Student: The target is a DNA repair protein RadC-like protein from Novosphingobium: MLSRDFPPLLADMMGPLAREVLLIAYLDTHGHALGHVFLGGEDANAVHGRYRPLIAPALRLGAAGFLLAHNHPSGDPRPSAADIRATHGLQALGRALELEFADHLVVGGRQVTSMRACGLLGGRIERRRRAA

The starting antibody Fv, numbered sequentially along each chain, is: VH: EVQLVQSGAEVKKPGESLKISCKGSGYTFTDYQIAWVRQMPGKGLEWMGMIDLEQSYSRYSPSFQGQVTISADKSITTAYLQWSSLKASDTAMYYCARSDNPDFETPDYWGQGTLVTVSS VL: DIVMTQTPLSSPVTLGQPASISCRSSQSVVFFDDKNLLSWLQQRPGQPPRLLIYKESNRFSGVPDRFSGSGAGTDFTLKISRVEAEDVGVYYCMQSFQYPLTFGGGTKVEIK

A model of the two together, with the target as the first chain:
Amino acid sequence: MLSRDFPPLLADMMGPLAREVLLIAYLDTHGHALGHVFLGGEDANAVHGRYRPLIAPALRLGAAGFLLAHNHPSGDPRPSAADIRATHGLQALGRALELEFADHLVVGGRQVTSMRACGLLGGRIERRRRAA
Amino acid sequence: EVQLVQSGAEVKKPGESLKISCKGSGYTFTDYQIAWVRQMPGKGLEWMGMIDLEQSYSRYSPSFQGQVTISADKSITTAYLQWSSLKASDTAMYYCARSDNPDFETPDYWGQGTLVTVSS
Amino acid sequence: DIVMTQTPLSSPVTLGQPASISCRSSQSVVFFDDKNLLSWLQQRPGQPPRLLIYKESNRFSGVPDRFSGSGAGTDFTLKISRVEAEDVGVYYCMQSFQYPLTFGGGTKVEIK
């Protein structure tokens, strides 16, 4: 399970970086990390149109979901319009593959913005319900 | 060809304001960053900060935060370094340099430098 | 801040002989997939700095092949295989891994 200490750890690691980096964490049904991928430079832009490298490890690991985090070298923790569009695309793909898109965290300086907390993500994957 | 041409040498008194310029040519100005680097007489290089011209933000070394302002005018492909109130300790050579984005913030092309002398 | 420490401070070299300059970073400057964000600059007397080597070992355009960079993690080396008169000047390493970007203190290469 990703702990409550995870966002401060991201800020310490990613906030001072001079380059944009993307983290994808692959999660089990309890929110525990099964693995992760870091992408930097041009590879960090993969989220804007090259979904296969991002999603394939989730399938290989048998993940129930995934989480994104990236930093803004500007120090601004606000998601951009491009960030929101890319997130929606990945969430739609994850939903089709029964992968929960847990959150997208944006690191700017010492601050971390949760796109889920800001209401920028769609609904969670609907769980099967017992017949009434 | 890539060129960075800086404004001429300046002789100033403490307390005066100053804005020096760095004009880029021979490349797409808004695709890169411009960094400012100080070299005090007889000393090494110090990164002061930068402006990213694509995403329109600036970052400063902690030593220079609040001491200078880095800005740009994209329409004339020019970056600026400015002081609101110069000190004698600001006497130095100031370089601008272009940095590649997104992969490397390595200064690749450098301006000729602007000597700033601040004396009472 | 990442501190970059260069040695030696001065390197007098006989013309045509090799020179070797060391740079040590206070922490790793490896960007995830083994990209060392470490560069070398040359500043000839009275001139602005110029880029020689980026990402540890890549020569910038127009830089002679007598210049080479190597290293890993925290220890980096710039080598000049055969020093020429035009190589006189001060050489700086710098890291571009995190803000603020920082330079080494410089190594002066001179002909004895």

Tutor: All structures and effects here are model predictions, and none has been tested by experiment.

Student: Heavy-chain Q55 has no steady target contact. Briefly: Q55->S and binding?

Tutor: Greatly improves it, as predicted, so we keep it. The serine rests against target D76, and the pose shifts, bringing heavy-chain M50 and D52 onto target S74. A shorter side chain probably lets CDR-H2 settle against this loop.

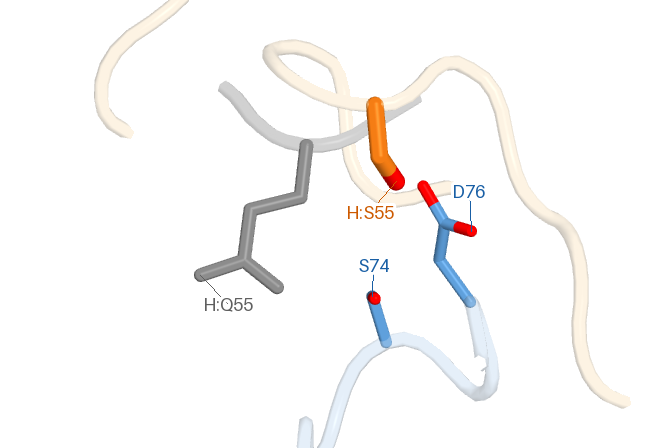
Heavy-chain Q55->S near target S74 and D76, with the old binder laid onto the new pose, the old side chain gray, the new orange and the target blue. Dashes in these pictures mark polar contacts in a single prediction; the discussion ignores those that don't recur across predictions.

Student: Light-chain Q98 lies against target P16. Is Q98->W harmful or helpful?

Tutor: Very harmful, apparently. No reliable pose emerges, so there are no new contacts to read. Tryptophan may be too bulky here.

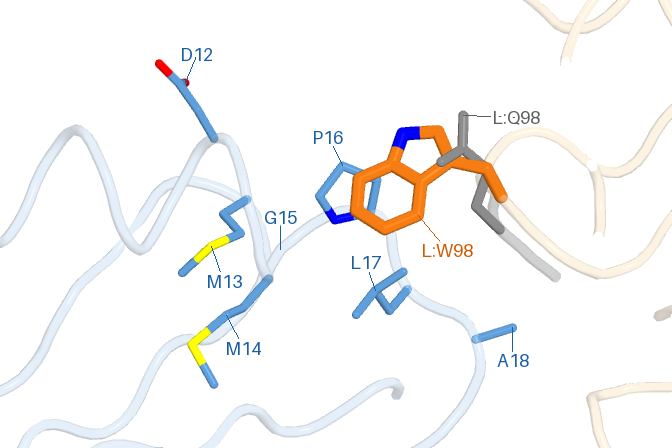
Light-chain Q98->W, laid onto the earlier pose, near target D12 through A18.

Student: Heavy-chain S55 touches target D76, heavy-chain Y57 covers target S74 through P77, and heavy-chain R59 hydrogen-bonds to the target backbone at G15 and P73. Light-chain F97 contacts target L17 and A18. Could heavy-chain S55->A/Y57->Q/R59->F with light-chain F97->R give a tighter hold?

Tutor: No, a far looser hold is predicted, with no dependable pose. Losing the arginine's hydrogen bonds may contribute, but no single substitution can be blamed.

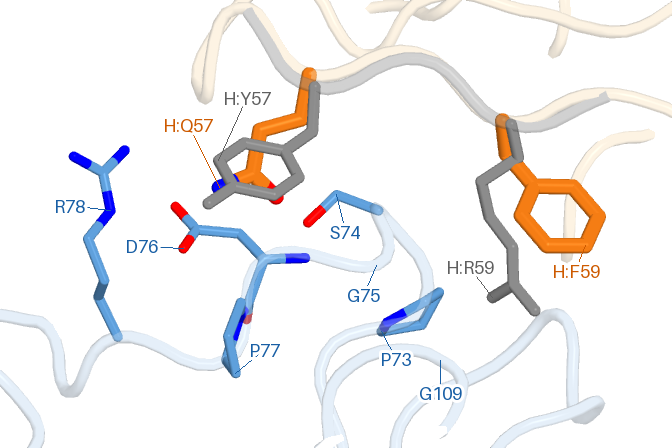
Heavy-chain Y57->Q/R59->F, laid onto the earlier pose, near target P73 through R78.

Student: Heavy-chain S55 and light-chain F97 and Q98 have the contacts just described, while heavy-chain D103 has no steady partner. Say whether heavy-chain S55->R/D103->Y with light-chain F97->L/Q98->R raises binding.

Tutor: It doesn't; predicted binding falls sharply. Light-chain L97 preserves the old contacts, light-chain R98 adds a hydrogen bond to target M13's backbone, and heavy-chain Y103 meets target G41 and E42. But heavy-chain R55 loses target D76, and the shifted pose gives up packing on target S74. That may outweigh the additions, though the effects aren't separable.

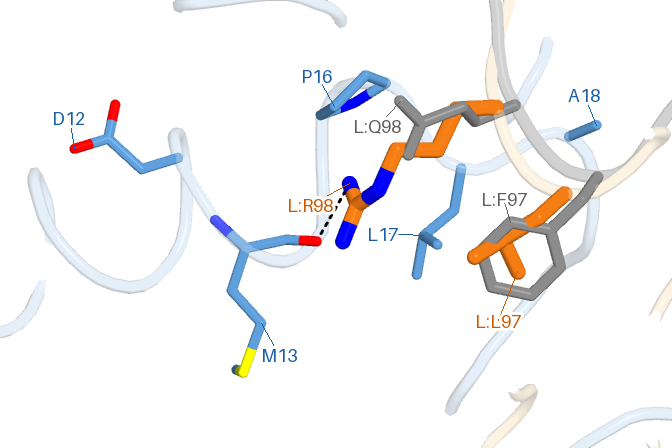
Light-chain F97->L/Q98->R near target M13, P16, L17 and A18.

Student: Heavy-chain T106 makes no lasting target contact. How does T106->I change affinity?

Tutor: The model says it lowers it. Isoleucine makes no steady contact either, but heavy-chain D100 and E105 lose their salt bridges to target R19, suggesting an indirect effect on the shape of CDR-H3.

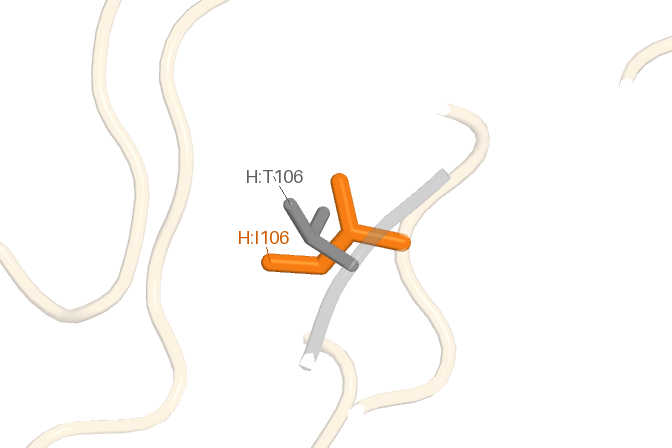
Heavy-chain T106->I, with no target residue close enough to draw.

Student: Heavy-chain N101 has no steady contact, heavy-chain P102 grazes target R19, and heavy-chain E105 forms a salt bridge with it. Light-chain S96 brushes target A18. Briefly: heavy-chain N101->G/P102->G/E105->A with light-chain S96->W, and binding?

Tutor: Improves it, by prediction, making this mutant the best design so far. Heavy-chain A105 sits against target A18, while the glycines and tryptophan only skim the target. Target R19 loses its salt bridges to heavy-chain positions 100 and 105 but gains a hydrogen bond to heavy-chain D103's backbone. Light-chain F31 also reaches target L17 and E20. A more flexible CDR-H3 may fit better, but credit belongs to the whole set.

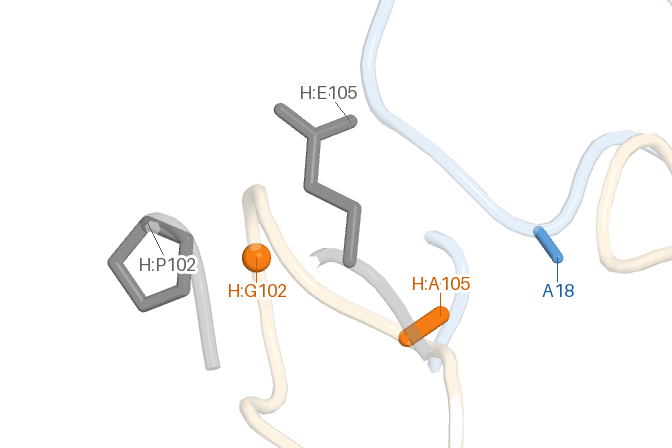
Heavy-chain P102->G/E105->A near target A18, with the old binder laid onto the new pose.

Student: Light-chain Y99 shares a backbone hydrogen bond with target P16 and lies against target L17, A18 and P73. In your view, is Y99->R a gain or a loss for binding?

Tutor: Seemingly a large loss, in the model. Arginine keeps the backbone bond and adds hydrogen bonds to target G15 and P73, but stops packing against target L17 and A18. The polar contacts apparently cannot replace the ring's fit.

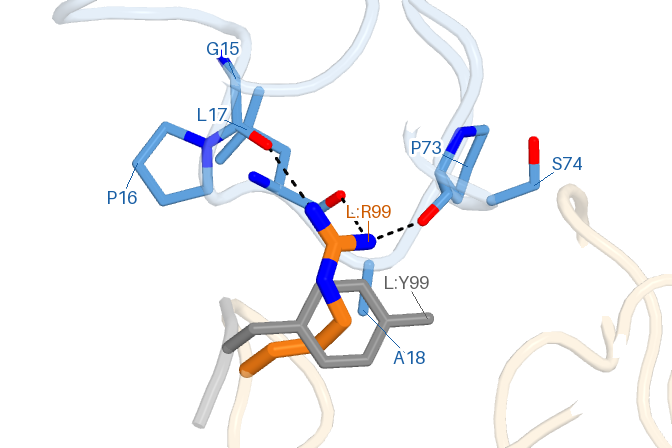
Light-chain Y99->R near target G15 through A18, P73 and S74.

Student: Starting from that same tyrosine, how does light-chain Y99->E change affinity?

Tutor: It is expected to lower it greatly, and no trustworthy pose results. A charged carboxylate probably suits this largely nonpolar patch poorly.

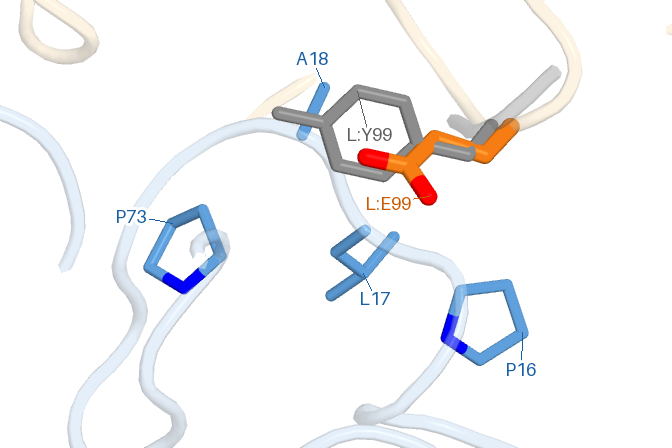
Light-chain Y99->E, laid onto the earlier pose, near target P16, L17, A18 and P73.

Student: Heavy-chain Q33 has no stable contact with the target. Could Q33->Y give a tighter hold?

Tutor: Yes, a tighter predicted hold, and we carry it forward. Tyrosine presses against target S74 and hydrogen-bonds to its backbone. Heavy-chain G101 gains a backbone bond to target E20, although heavy-chain M50 leaves target S74 and heavy-chain D103 loses its backbone bond to target R19. The rigid ring probably places a hydroxyl where glutamine cannot hold a bond.

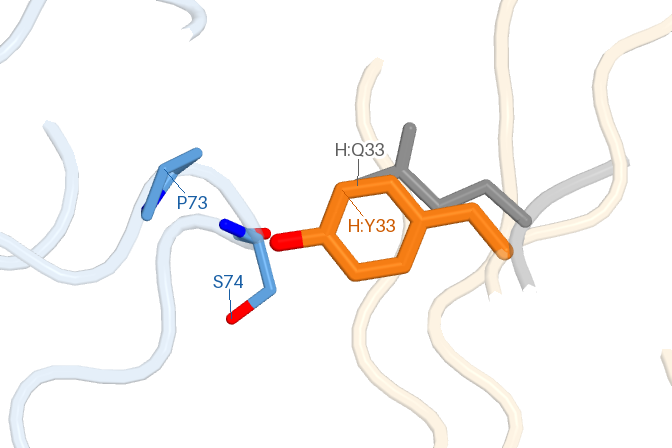
Heavy-chain Q33->Y near target P73 and S74.

Student: Heavy-chain D103 now forms a salt bridge with target R19. Say whether D103->Y raises binding.

Tutor: It doesn't; computed binding drops steeply. Tyrosine touches target G41, E42 and N45, which seems poor compensation for the lost charge pair.

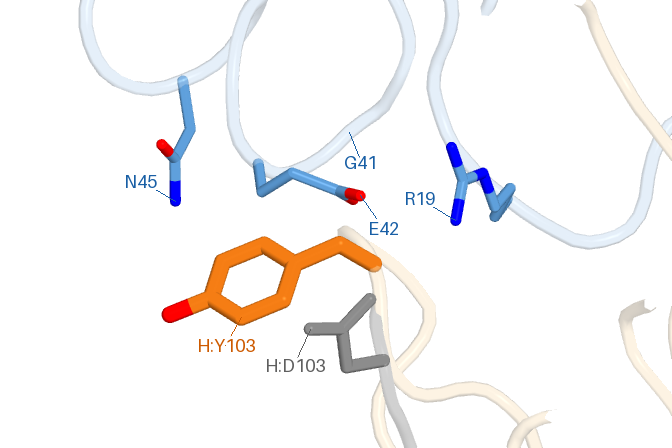
Heavy-chain D103->Y near target R19, G41, E42 and N45.

Student: Light-chain Y99 still contacts target P16, L17, A18 and P73. Is Y99->I a gain or a loss?

Tutor: Seemingly a loss. Isoleucine retains the backbone bond to target P16 but packs only against target A18, and heavy-chain Y33 loses its hydrogen bond. Being hydrophobic appears insufficient without the ring's reach.

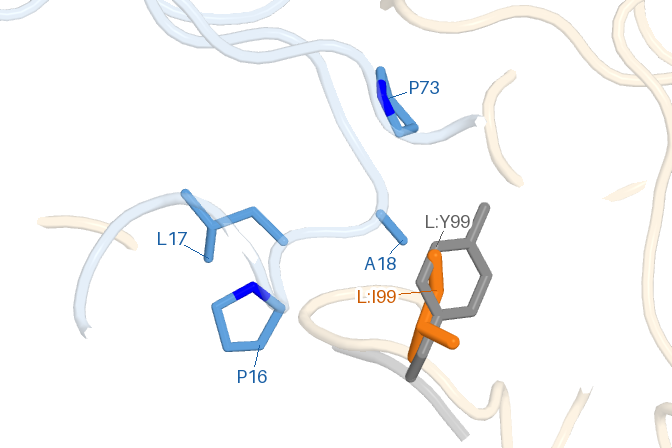
Light-chain Y99->I near target P16, L17, A18 and P73.

Student: Heavy-chain S55 rests against target D76. How does S55->D change affinity?

Tutor: Probably lowers it a great deal, going by the prediction. Aspartate gains a hydrogen bond to target S74 but puts its negative charge beside target D76. Repulsion is the likely cost.

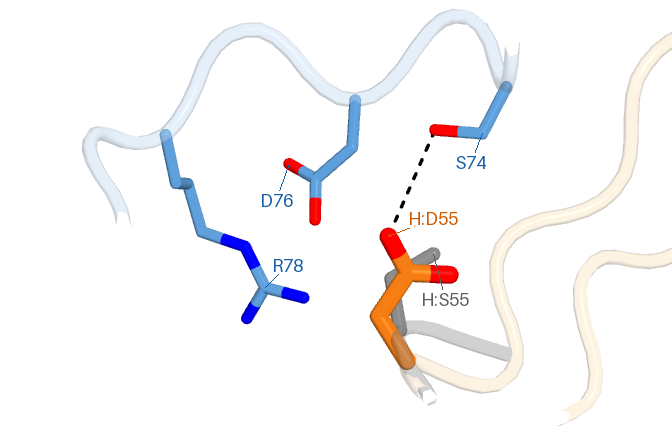
Heavy-chain S55->D near target S74, D76 and R78.

Student: Heavy-chain R59 bonds to the backbones of target G15 and P73 and touches target S74. Briefly: R59->S and binding?

Tutor: Severely impairs it, as modelled. Serine bonds to target S74's backbone instead, and the pose shifts, costing light-chain contacts with target V21 and G40. It is presumably too short to bridge two target segments as arginine does.

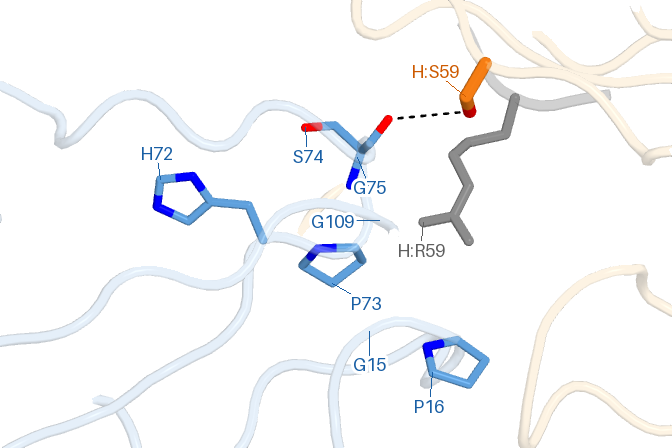
Heavy-chain R59->S near target G15, P73 and S74.

Student: Light-chain L101 only grazes target A18. Is L101->V harmful or helpful?

Tutor: Harmful, apparently. Valine has no steady target contact, and heavy-chain A105 comes away from target A18, though heavy-chain G102 gains a backbone bond to target R19. Leucine may support the packing around it.

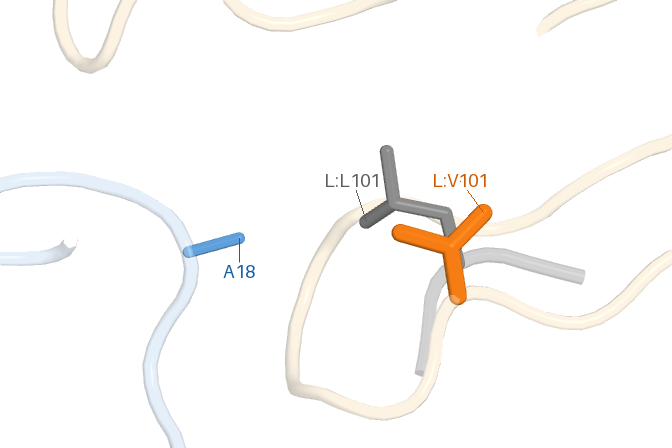
Light-chain L101->V near target A18.

Student: Heavy-chain Y57 lies along target S74, G75, D76 and P77. Could Y57->T give a tighter hold?

Tutor: No, the predicted hold stays similar, and tyrosine remains. Threonine still touches target G75 and D76, which may be all this position needs.

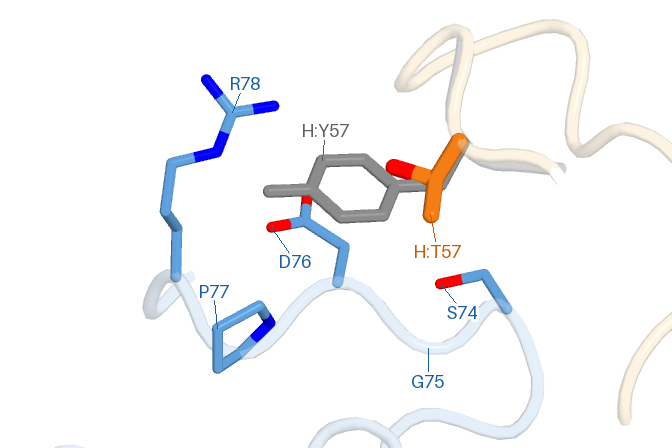
Heavy-chain Y57->T near target S74 through R78.

Student: Light-chain F31 contacts target L17, R19, E20, V21 and G40. Say whether F31->I raises binding.

Tutor: It doesn't; it lowers predicted binding. Isoleucine reaches only target L17 and V21, and light-chain D33 loses its salt bridge to target R19 and its contact with target G40. The broad ring probably both covers this surface and helps position its neighbour.

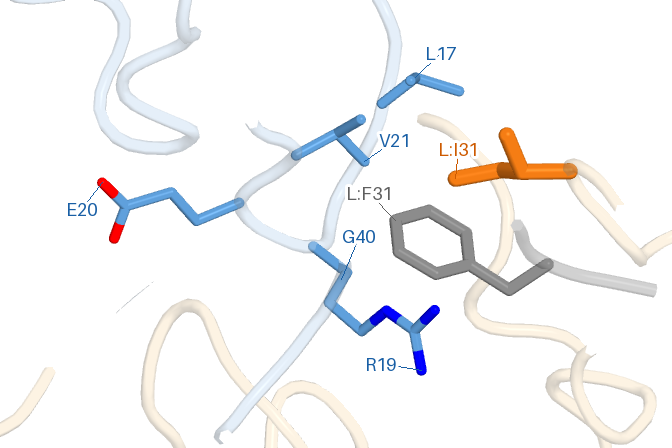
Light-chain F31->I near target L17, R19, E20, V21 and G40.

Student: Which design ranks best overall?

Tutor: The one with heavy-chain Q33->Y/Q55->S/N101->G/P102->G/E105->A and light-chain S96->W. It ranks far above the start, and its interface is confidently predicted: VH: EVQLVQSGAEVKKPGESLKISCKGSGYTFTDYYIAWVRQMPGKGLEWMGMIDLESSYSRYSPSFQGQVTISADKSITTAYLQWSSLKASDTAMYYCARSDGGDFATPDYWGQGTLVTVSS VL: DIVMTQTPLSSPVTLGQPASISCRSSQSVVFFDDKNLLSWLQQRPGQPPRLLIYKESNRFSGVPDRFSGSGAGTDFTLKISRVEAEDVGVYYCMQWFQYPLTFGGGTKVEIK

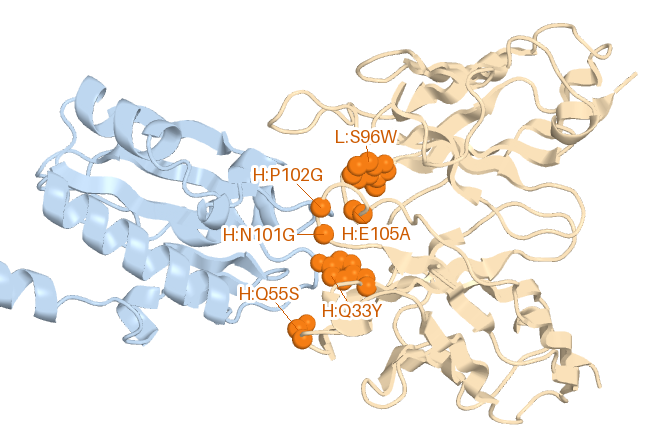
The whole final complex, with the target pale blue, the binder pale orange and side chains that differ from the start as orange spheres.

Student: What does this target want from a binder?

Tutor: The predictions favor gripping two loops. Along target P16 to E20, they favor aromatic rings at light-chain 31 and 99, backbone hydrogen bonds from light-chain 97 and 99, and an acid at heavy-chain 103 facing target R19. Small residues at heavy-chain 101, 102 and 105 are favored as a set with light-chain W96.

Along target P73 to P77, they favor tyrosine at heavy-chain 33 and arginine at heavy-chain 59, both bonding to the target backbone, and a small, uncharged serine at heavy-chain 55. Heavy-chain 57 accepts tyrosine or threonine.

They disfavor negative charge beside target D76, either charge at light-chain 99, and tryptophan at light-chain 98. They also favor keeping light-chain L101 and heavy-chain T106, which seem to support the interface with little direct contact.